Sequence changes in a nanobody modelled against a C-type lysozyme inhibitor domain

The target is a C-type lysozyme inhibitor domain-containing protein from the SAR86 cluster.

Target sequence: MKIKLLTLMVSTPFFINATEIICAGQGNQGELIAIELNYFEAKKEVQIDDMLYPIQIDNKFAIAWSNTADGVDFVNILSKINGSLQVIMNDEEGNQNLRASLQCVEAKKALF

Starting nanobody, numbered sequentially along the chain: EVQLVESGGGLVQAGGSLRLSCVASGITNLSSYMAWYRQPPGNERDWVATIYNDGTDYADSVKGRFTVSRDNAKNTLYLQMNSLEPEDTATYYCWDFVRQIWGQGTLVTVSS

Backbone model:
Amino acid sequence: MKIKLLTLMVSTPFFINATEIICAGQGNQGELIAIELNYFEAKKEVQIDDMLYPIQIDNKFAIAWSNTADGVDFVNILSKINGSLQVIMNDEEGNQNLRASLQCVEAKKALF
Amino acid sequence: EVQLVESGGGLVQAGGSLRLSCVASGITNLSSYMAWYRQPPGNERDWVATIYNDGTDYADSVKGRFTVSRDNAKNTLYLQMNSLEPEDTATYYCWDFVRQIWGQGTLVTVSS
């Protein structure tokens, strides 16, 4: 069920520069993963579903942010160069585990 | 336990060069996103340089004078600093974004 925003009278000015990005690929157990995200460059935020995440890295090579899900800490690095999104967690020993490597495109470019 | 240990700092005259090293221990590889920061005396930590997969990026104040590189076989990140200026005086820190850890820092003092 989509959230029905009543399109509040002032909601439009707050969404002027979102880049819609679609990512798809496989997780580390072979599961298929698809993610839609909105990149708010001016606000330095990414939105996935109903969650907003502050961007920690935003430069000419990448945007990156962190999140926690089910007690596990993740780091997400989306390359502006090749479009890959790497979802990484650290295990208790400090080894990095690639949980997913997805390929991303800007939604409008994916159609044309 | 994962640790980053910086070395190579010291006292140098303006116009000189230093090479900083950051050795990662307790791990099998460096993270894909590593950076150098510096903290001048009495100031906040400032970004200096980033290395990420296929690319490097630099703060404008050091571009052309500093070079970040890594040797994955040695788990070591480097910062080559040339044409040093007194404003480069700071404690330099290695940062592993993916693991969210900092090194202890190494002091660089550039005398006029």

All structures and binding outcomes described here are computed predictions, not measurements.

One would expect the first mutant, L30D/Y33E, to bind more weakly than the starting design. In CDR1, Y33 packs against target I57 and hydrogen-bonds to target N59, while L30 only grazes target Q96. The mutant cannot be placed reliably on the target. Losing the ring and bringing a carboxylate near I57 may be responsible, although L30D could contribute. The starting design remains the running best.

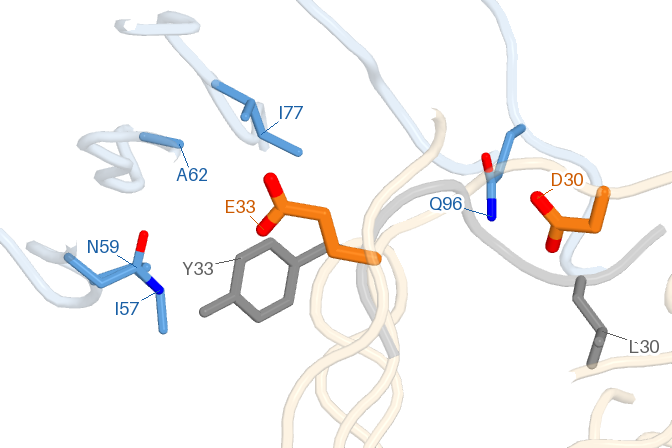
L30D/Y33E laid onto the earlier pose, with old side chains in gray, new ones in orange and target I57, N59 and Q96 in blue. In every panel, a dashed line is a polar contact in that particular model; the text goes by what most predictions agree on, which may be fewer bonds.

According to the model, T56L likely enhances binding. This CDR2 position only brushes target K60 and F61, whether it holds threonine or leucine. Leucine is more hydrophobic, but the contacts do not explain the gain. The mutant becomes the running best.

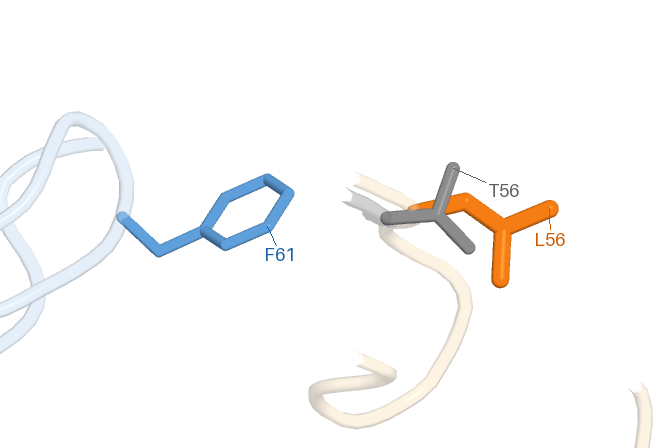
T56L with target F61.

For D57Y/F97I, the predicted outcome is a large loss of affinity. D57 in CDR2 lies against target K60 and F61 and forms a salt bridge with the lysine. F97 in CDR3 rests on a mostly hydrophobic strand surface formed by target Q56, I57, A64, W65, V75 and I77. The mutant gives up both the charge pair and this ring, and no dependable pose emerges. Either loss could account for the result, and neither change is kept.

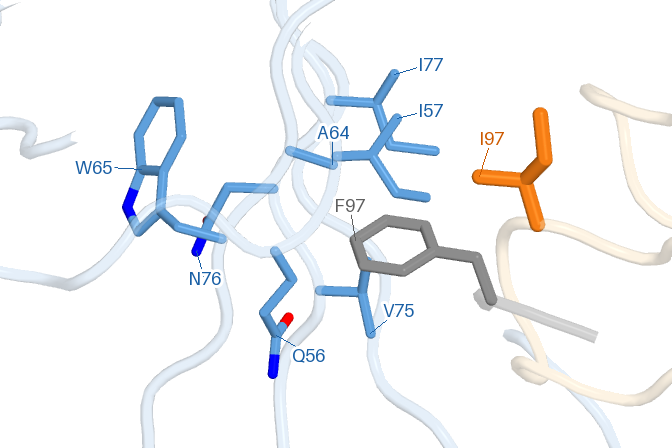
F97I with target Q56, I57, A64, V75 and I77.

Set against the running best, F97K is judged far worse in predicted binding. The model no longer settles on a complex. Lysine replaces a broad, flat ring with a flexible charged chain, and the target surface around I57, A64, V75 and I77 offers no acidic partner. The likely cost is lost packing combined with burial of a charge. F97 stays.

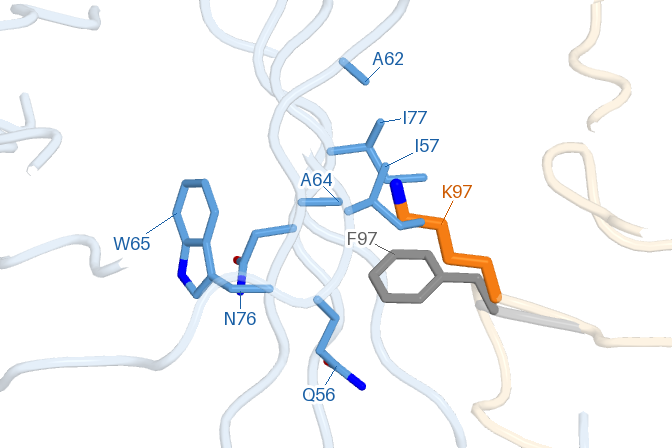
F97K laid onto the earlier pose, with target Q56, I57, A64 and I77.

With F97Y/V98P in place, the running best is predicted to be outperformed. Y97 retains most of the phenylalanine's packing and adds hydrogen bonds to target Q56 and the backbone of target W65. P98 keeps the valine's contact with target I88 and its backbone hydrogen bond to target N90, but no longer packs against target Q96. The new polar contacts may help, as may a CDR3 stiffened by proline, and this mutant cannot separate the effects. Both changes are carried forward.

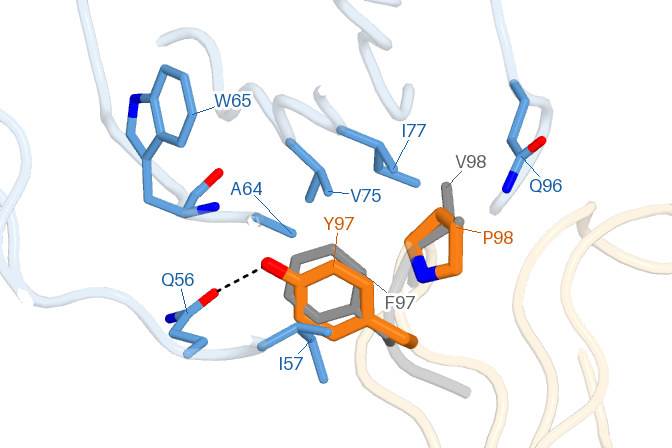
F97Y/V98P with target Q56, W65, V75, I77 and Q96.

The Y97F/R99I mutant would be expected to bind much more weakly than the running best. Phenylalanine lacks the hydroxyl of Y97. R99, also in CDR3, hydrogen-bonds to the backbone of target G94 and lies against target Q96, a polar setting that probably suits arginine better than a short, branched hydrocarbon. The mutant has no reliable pose, so the loss cannot be apportioned. Both changes are dropped.

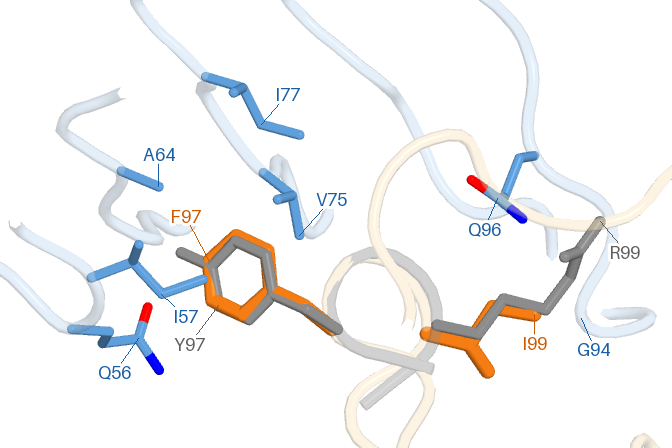
Y97F/R99I with target Q56, I57, G94 and Q96.

The model suggests that S32G/P98L greatly diminishes binding. S32 in CDR1 makes only marginal contact with target I77, while P98 sits against target I88. No convincing complex is obtained. Both changes give the backbone more freedom, which could loosen the loops, and leucine may also be too bulky beside I88. The running best is unchanged.

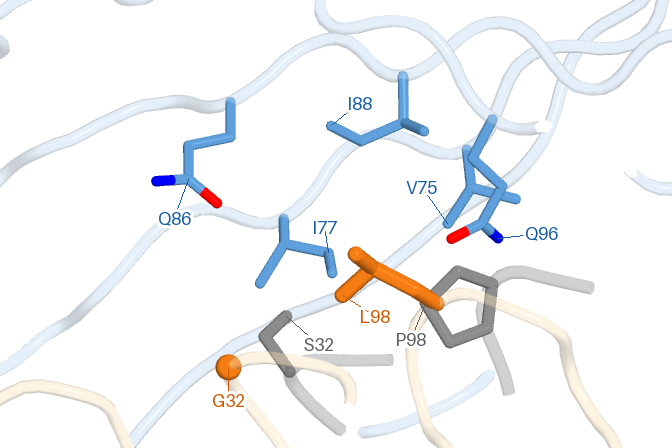
S32G/P98L with target I77, I88 and Q96.

Y52F/Y97R gives a large predicted loss of affinity. Y52 in CDR2 packs against target F61, I77 and S79, and phenylalanine preserves its ring. Arginine at position 97 is the more drastic change, bringing a charge to the hydrophobic surface as lysine did. That resemblance makes it the likelier cause, but the pose is uncertain and Y52F is not tested alone. Neither change is retained.

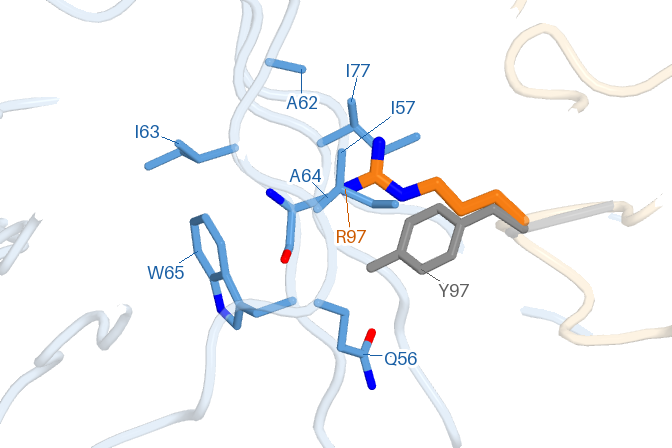
Y97R laid onto the earlier pose, with target Q56, I57, A64 and I77.

Compared with the running best, G55M/L56I is judged better in predicted binding. G55 in CDR2 has no side chain and scarcely reaches target F61, whereas M55 packs against both F61 and target I81. I56 remains peripheral, still grazing F61 but no longer target K60. Covering these hydrophobic loop residues with a flexible nonpolar side chain is a plausible source of the gain, though a contribution from L56I cannot be excluded. The pair joins the running best.

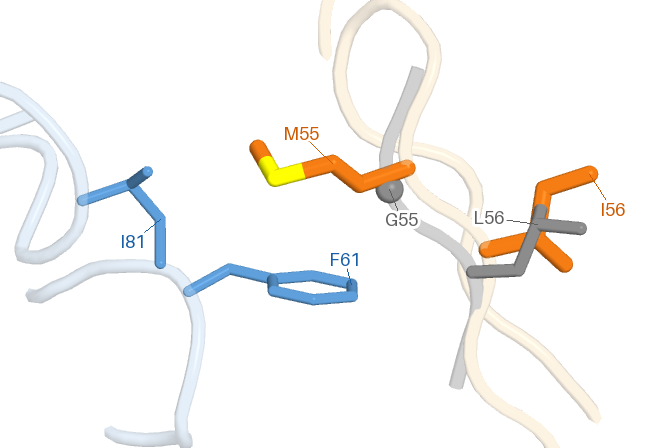
G55M/L56I with target F61 and I81.

If S31H/Y52K is introduced, the running best is predicted to remain much the better binder. S31 in CDR1 hydrogen-bonds to target Q96, and the larger histidine may not fit the same geometry. Lysine at position 52 removes the ring that lies against target F61 and I77 and puts a charge near them. The model finds no trustworthy arrangement, and both changes are discarded.

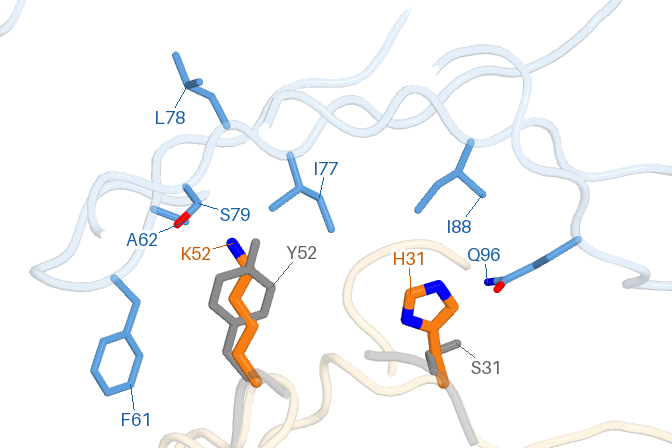
S31H/Y52K laid onto the earlier pose, with target F61, I77, S79 and Q96.

One would expect Y97F alone to bind more weakly than the running best. The ring still packs against target Q56, I57, A64, V75 and I77, but the hydrogen bonds to Q56 and the W65 backbone disappear. This comparison isolates the hydroxyl and indicates that it helps when proline occupies position 98. Because the pose survives here, R99I probably added to the larger loss seen with Y97F/R99I, although CDR2 has since changed. Y97 is kept.

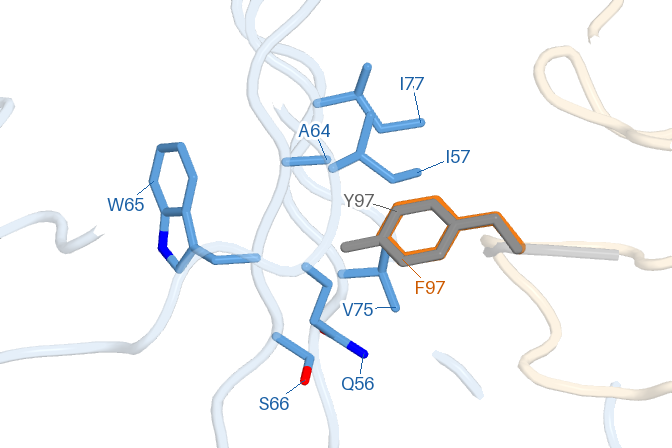
Y97F with target Q56, I57, W65, V75 and I77.

From what the model says, Y33W/Y97F likely reduces binding sharply. The complex can no longer be modelled with confidence. Since Y97F alone keeps its pose and costs less, the extra damage points to Y33W. Tryptophan is aromatic, but it is wider than tyrosine and has no hydroxyl, so it may crowd target I57 and miss the hydrogen bond to target N59. The mutant is set aside.

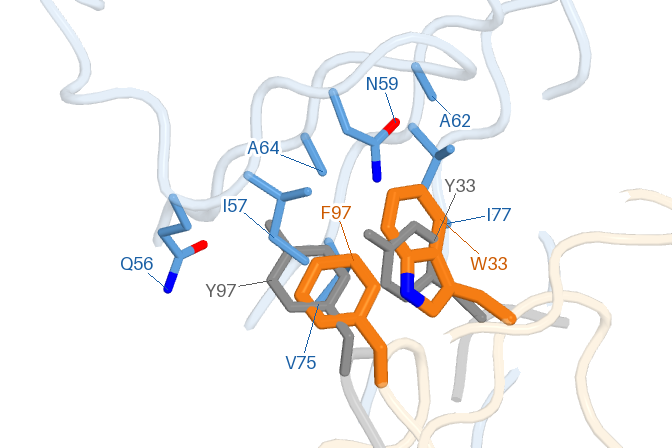
Y33W/Y97F with target I57, N59, A62 and A64.

The prediction for Y52G/R99Y is a large loss of affinity. Glycine removes the entire side chain facing target F61, I77 and S79. Tyrosine at position 99 is stiffer than arginine and may be unable to reach the backbone of target G94 in the same way. With both CDR2 and CDR3 altered and no clear pose, the individual effects are unknown. Neither change is adopted.

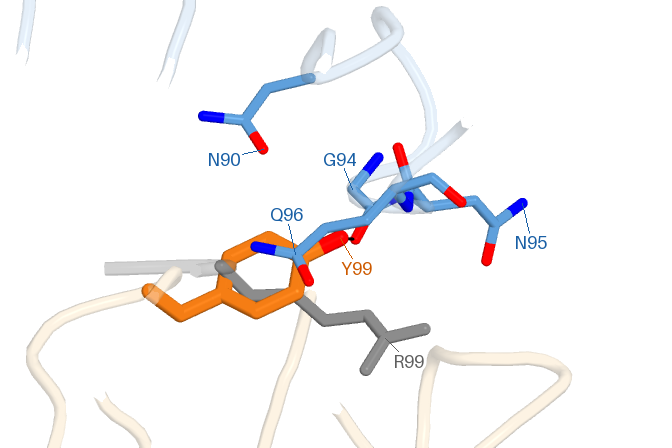
R99Y with target N90, G94 and Q96.

Against the running best, Q100I is rated far worse in predicted binding. Q100 in CDR3 only skims target Q56 and V75, and isoleucine makes no consistent contact with the target. So small a difference in contacts does not explain so large a loss. An effect on the shape of CDR3 is possible but is not shown. Glutamine is retained.

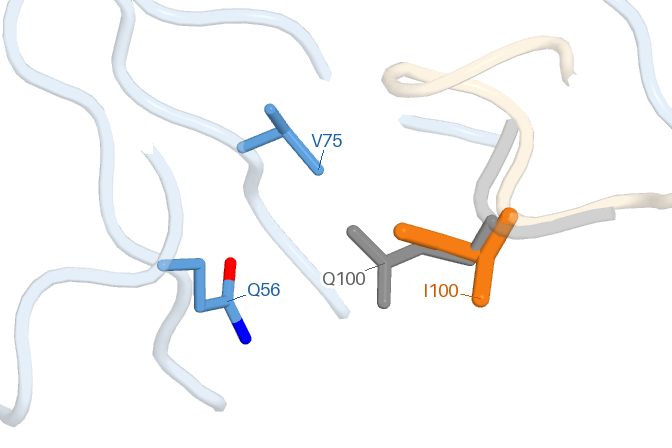
Q100I with target Q56 and V75.

With S31T/R99N, the running best is again predicted to be the better binder. T31 loses the serine's hydrogen bond to target Q96. The shorter N99 loses the arginine's hydrogen bond to the backbone of target G94, along with its packing against Q96. Both new residues are left only grazing Q96, which suggests that polarity is insufficient here without the appropriate reach and shape. Both changes are dropped.

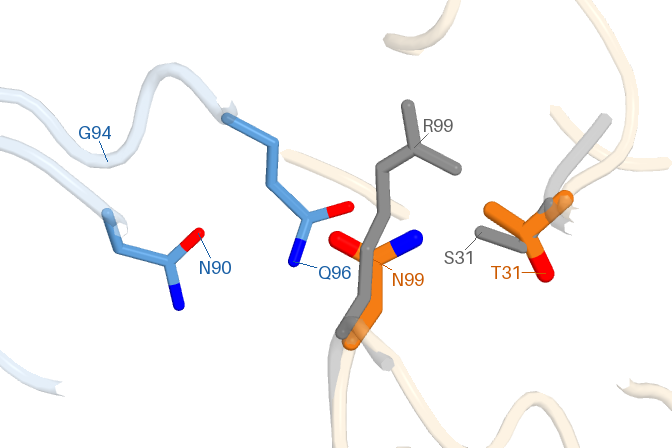
S31T/R99N with target N90, G94 and Q96.

The Y33W/R99S mutant would be expected to bind far more weakly than the running best. It places tryptophan at the position facing target I57 and N59, and serine is probably too short to take over the contacts of R99 with target G94 and Q96. No reliable pose is found. The result agrees with earlier mutants at both positions without distinguishing between them, and the running best stands.

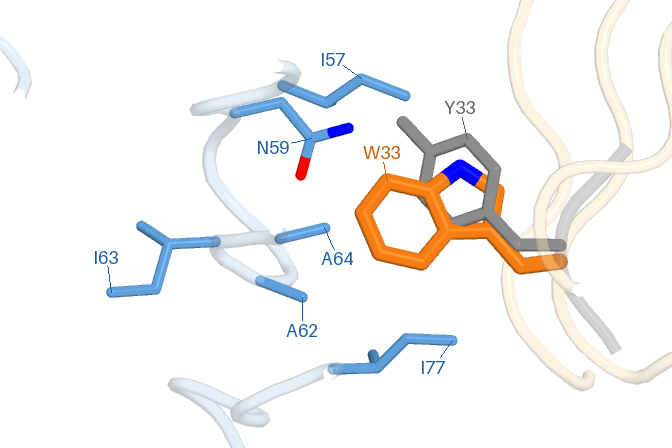
Y33W with target I57, N59, A62 and I77.

The best design overall carries G55M/T56I/F97Y/V98P relative to the start. It is predicted to bind far better than the starting nanobody, and its interface is modelled with confidence.

Final sequence: EVQLVESGGGLVQAGGSLRLSCVASGITNLSSYMAWYRQPPGNERDWVATIYNDMIDYADSVKGRFTVSRDNAKNTLYLQMNSLEPEDTATYYCWDYPRQIWGQGTLVTVSS

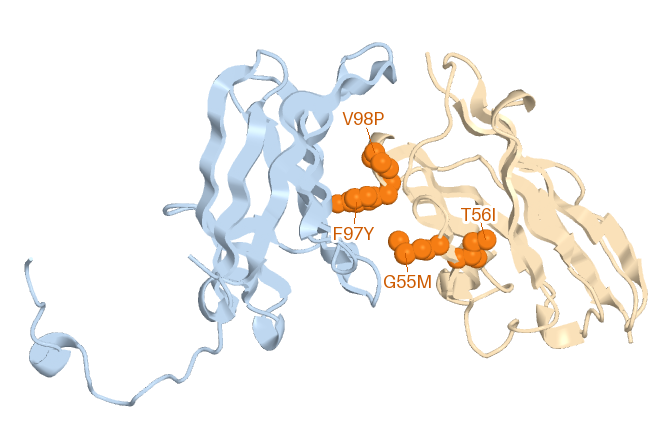
The final complex, with the target in pale blue, the binder in pale orange and the side chains that differ from the start as orange spheres.

For this target, the predictions favor aromatic and nonpolar side chains over the hydrophobic surface, with well-placed polar contacts around it. The clearest preference is for tyrosine at binder position 97, whose ring covers target I57, A64, V75 and I77 while the residue hydrogen-bonds to Q56 and the W65 backbone. Binder Y33 and W95 also pack against target I57, with Y33 bonding to N59, although W95 is never varied. Binder Y52 and M55 cover target F61 and, between them, I77, S79 and I81, and a compact P98 fits against target I88. Among the polar contacts, the favored design keeps binder D57 paired with target K60, the small S31 bonded to target Q96 and the long R99 reaching the backbone of target G94.

The predictions argue against a charge at binder position 97, loss of its hydroxyl, tryptophan at position 33 and isoleucine in place of Q100. Removing the ring at position 33 or 52, replacing D57, enlarging S31 or P98 and substituting R99 also appear unfavorable, though the evidence for these comes only from paired changes.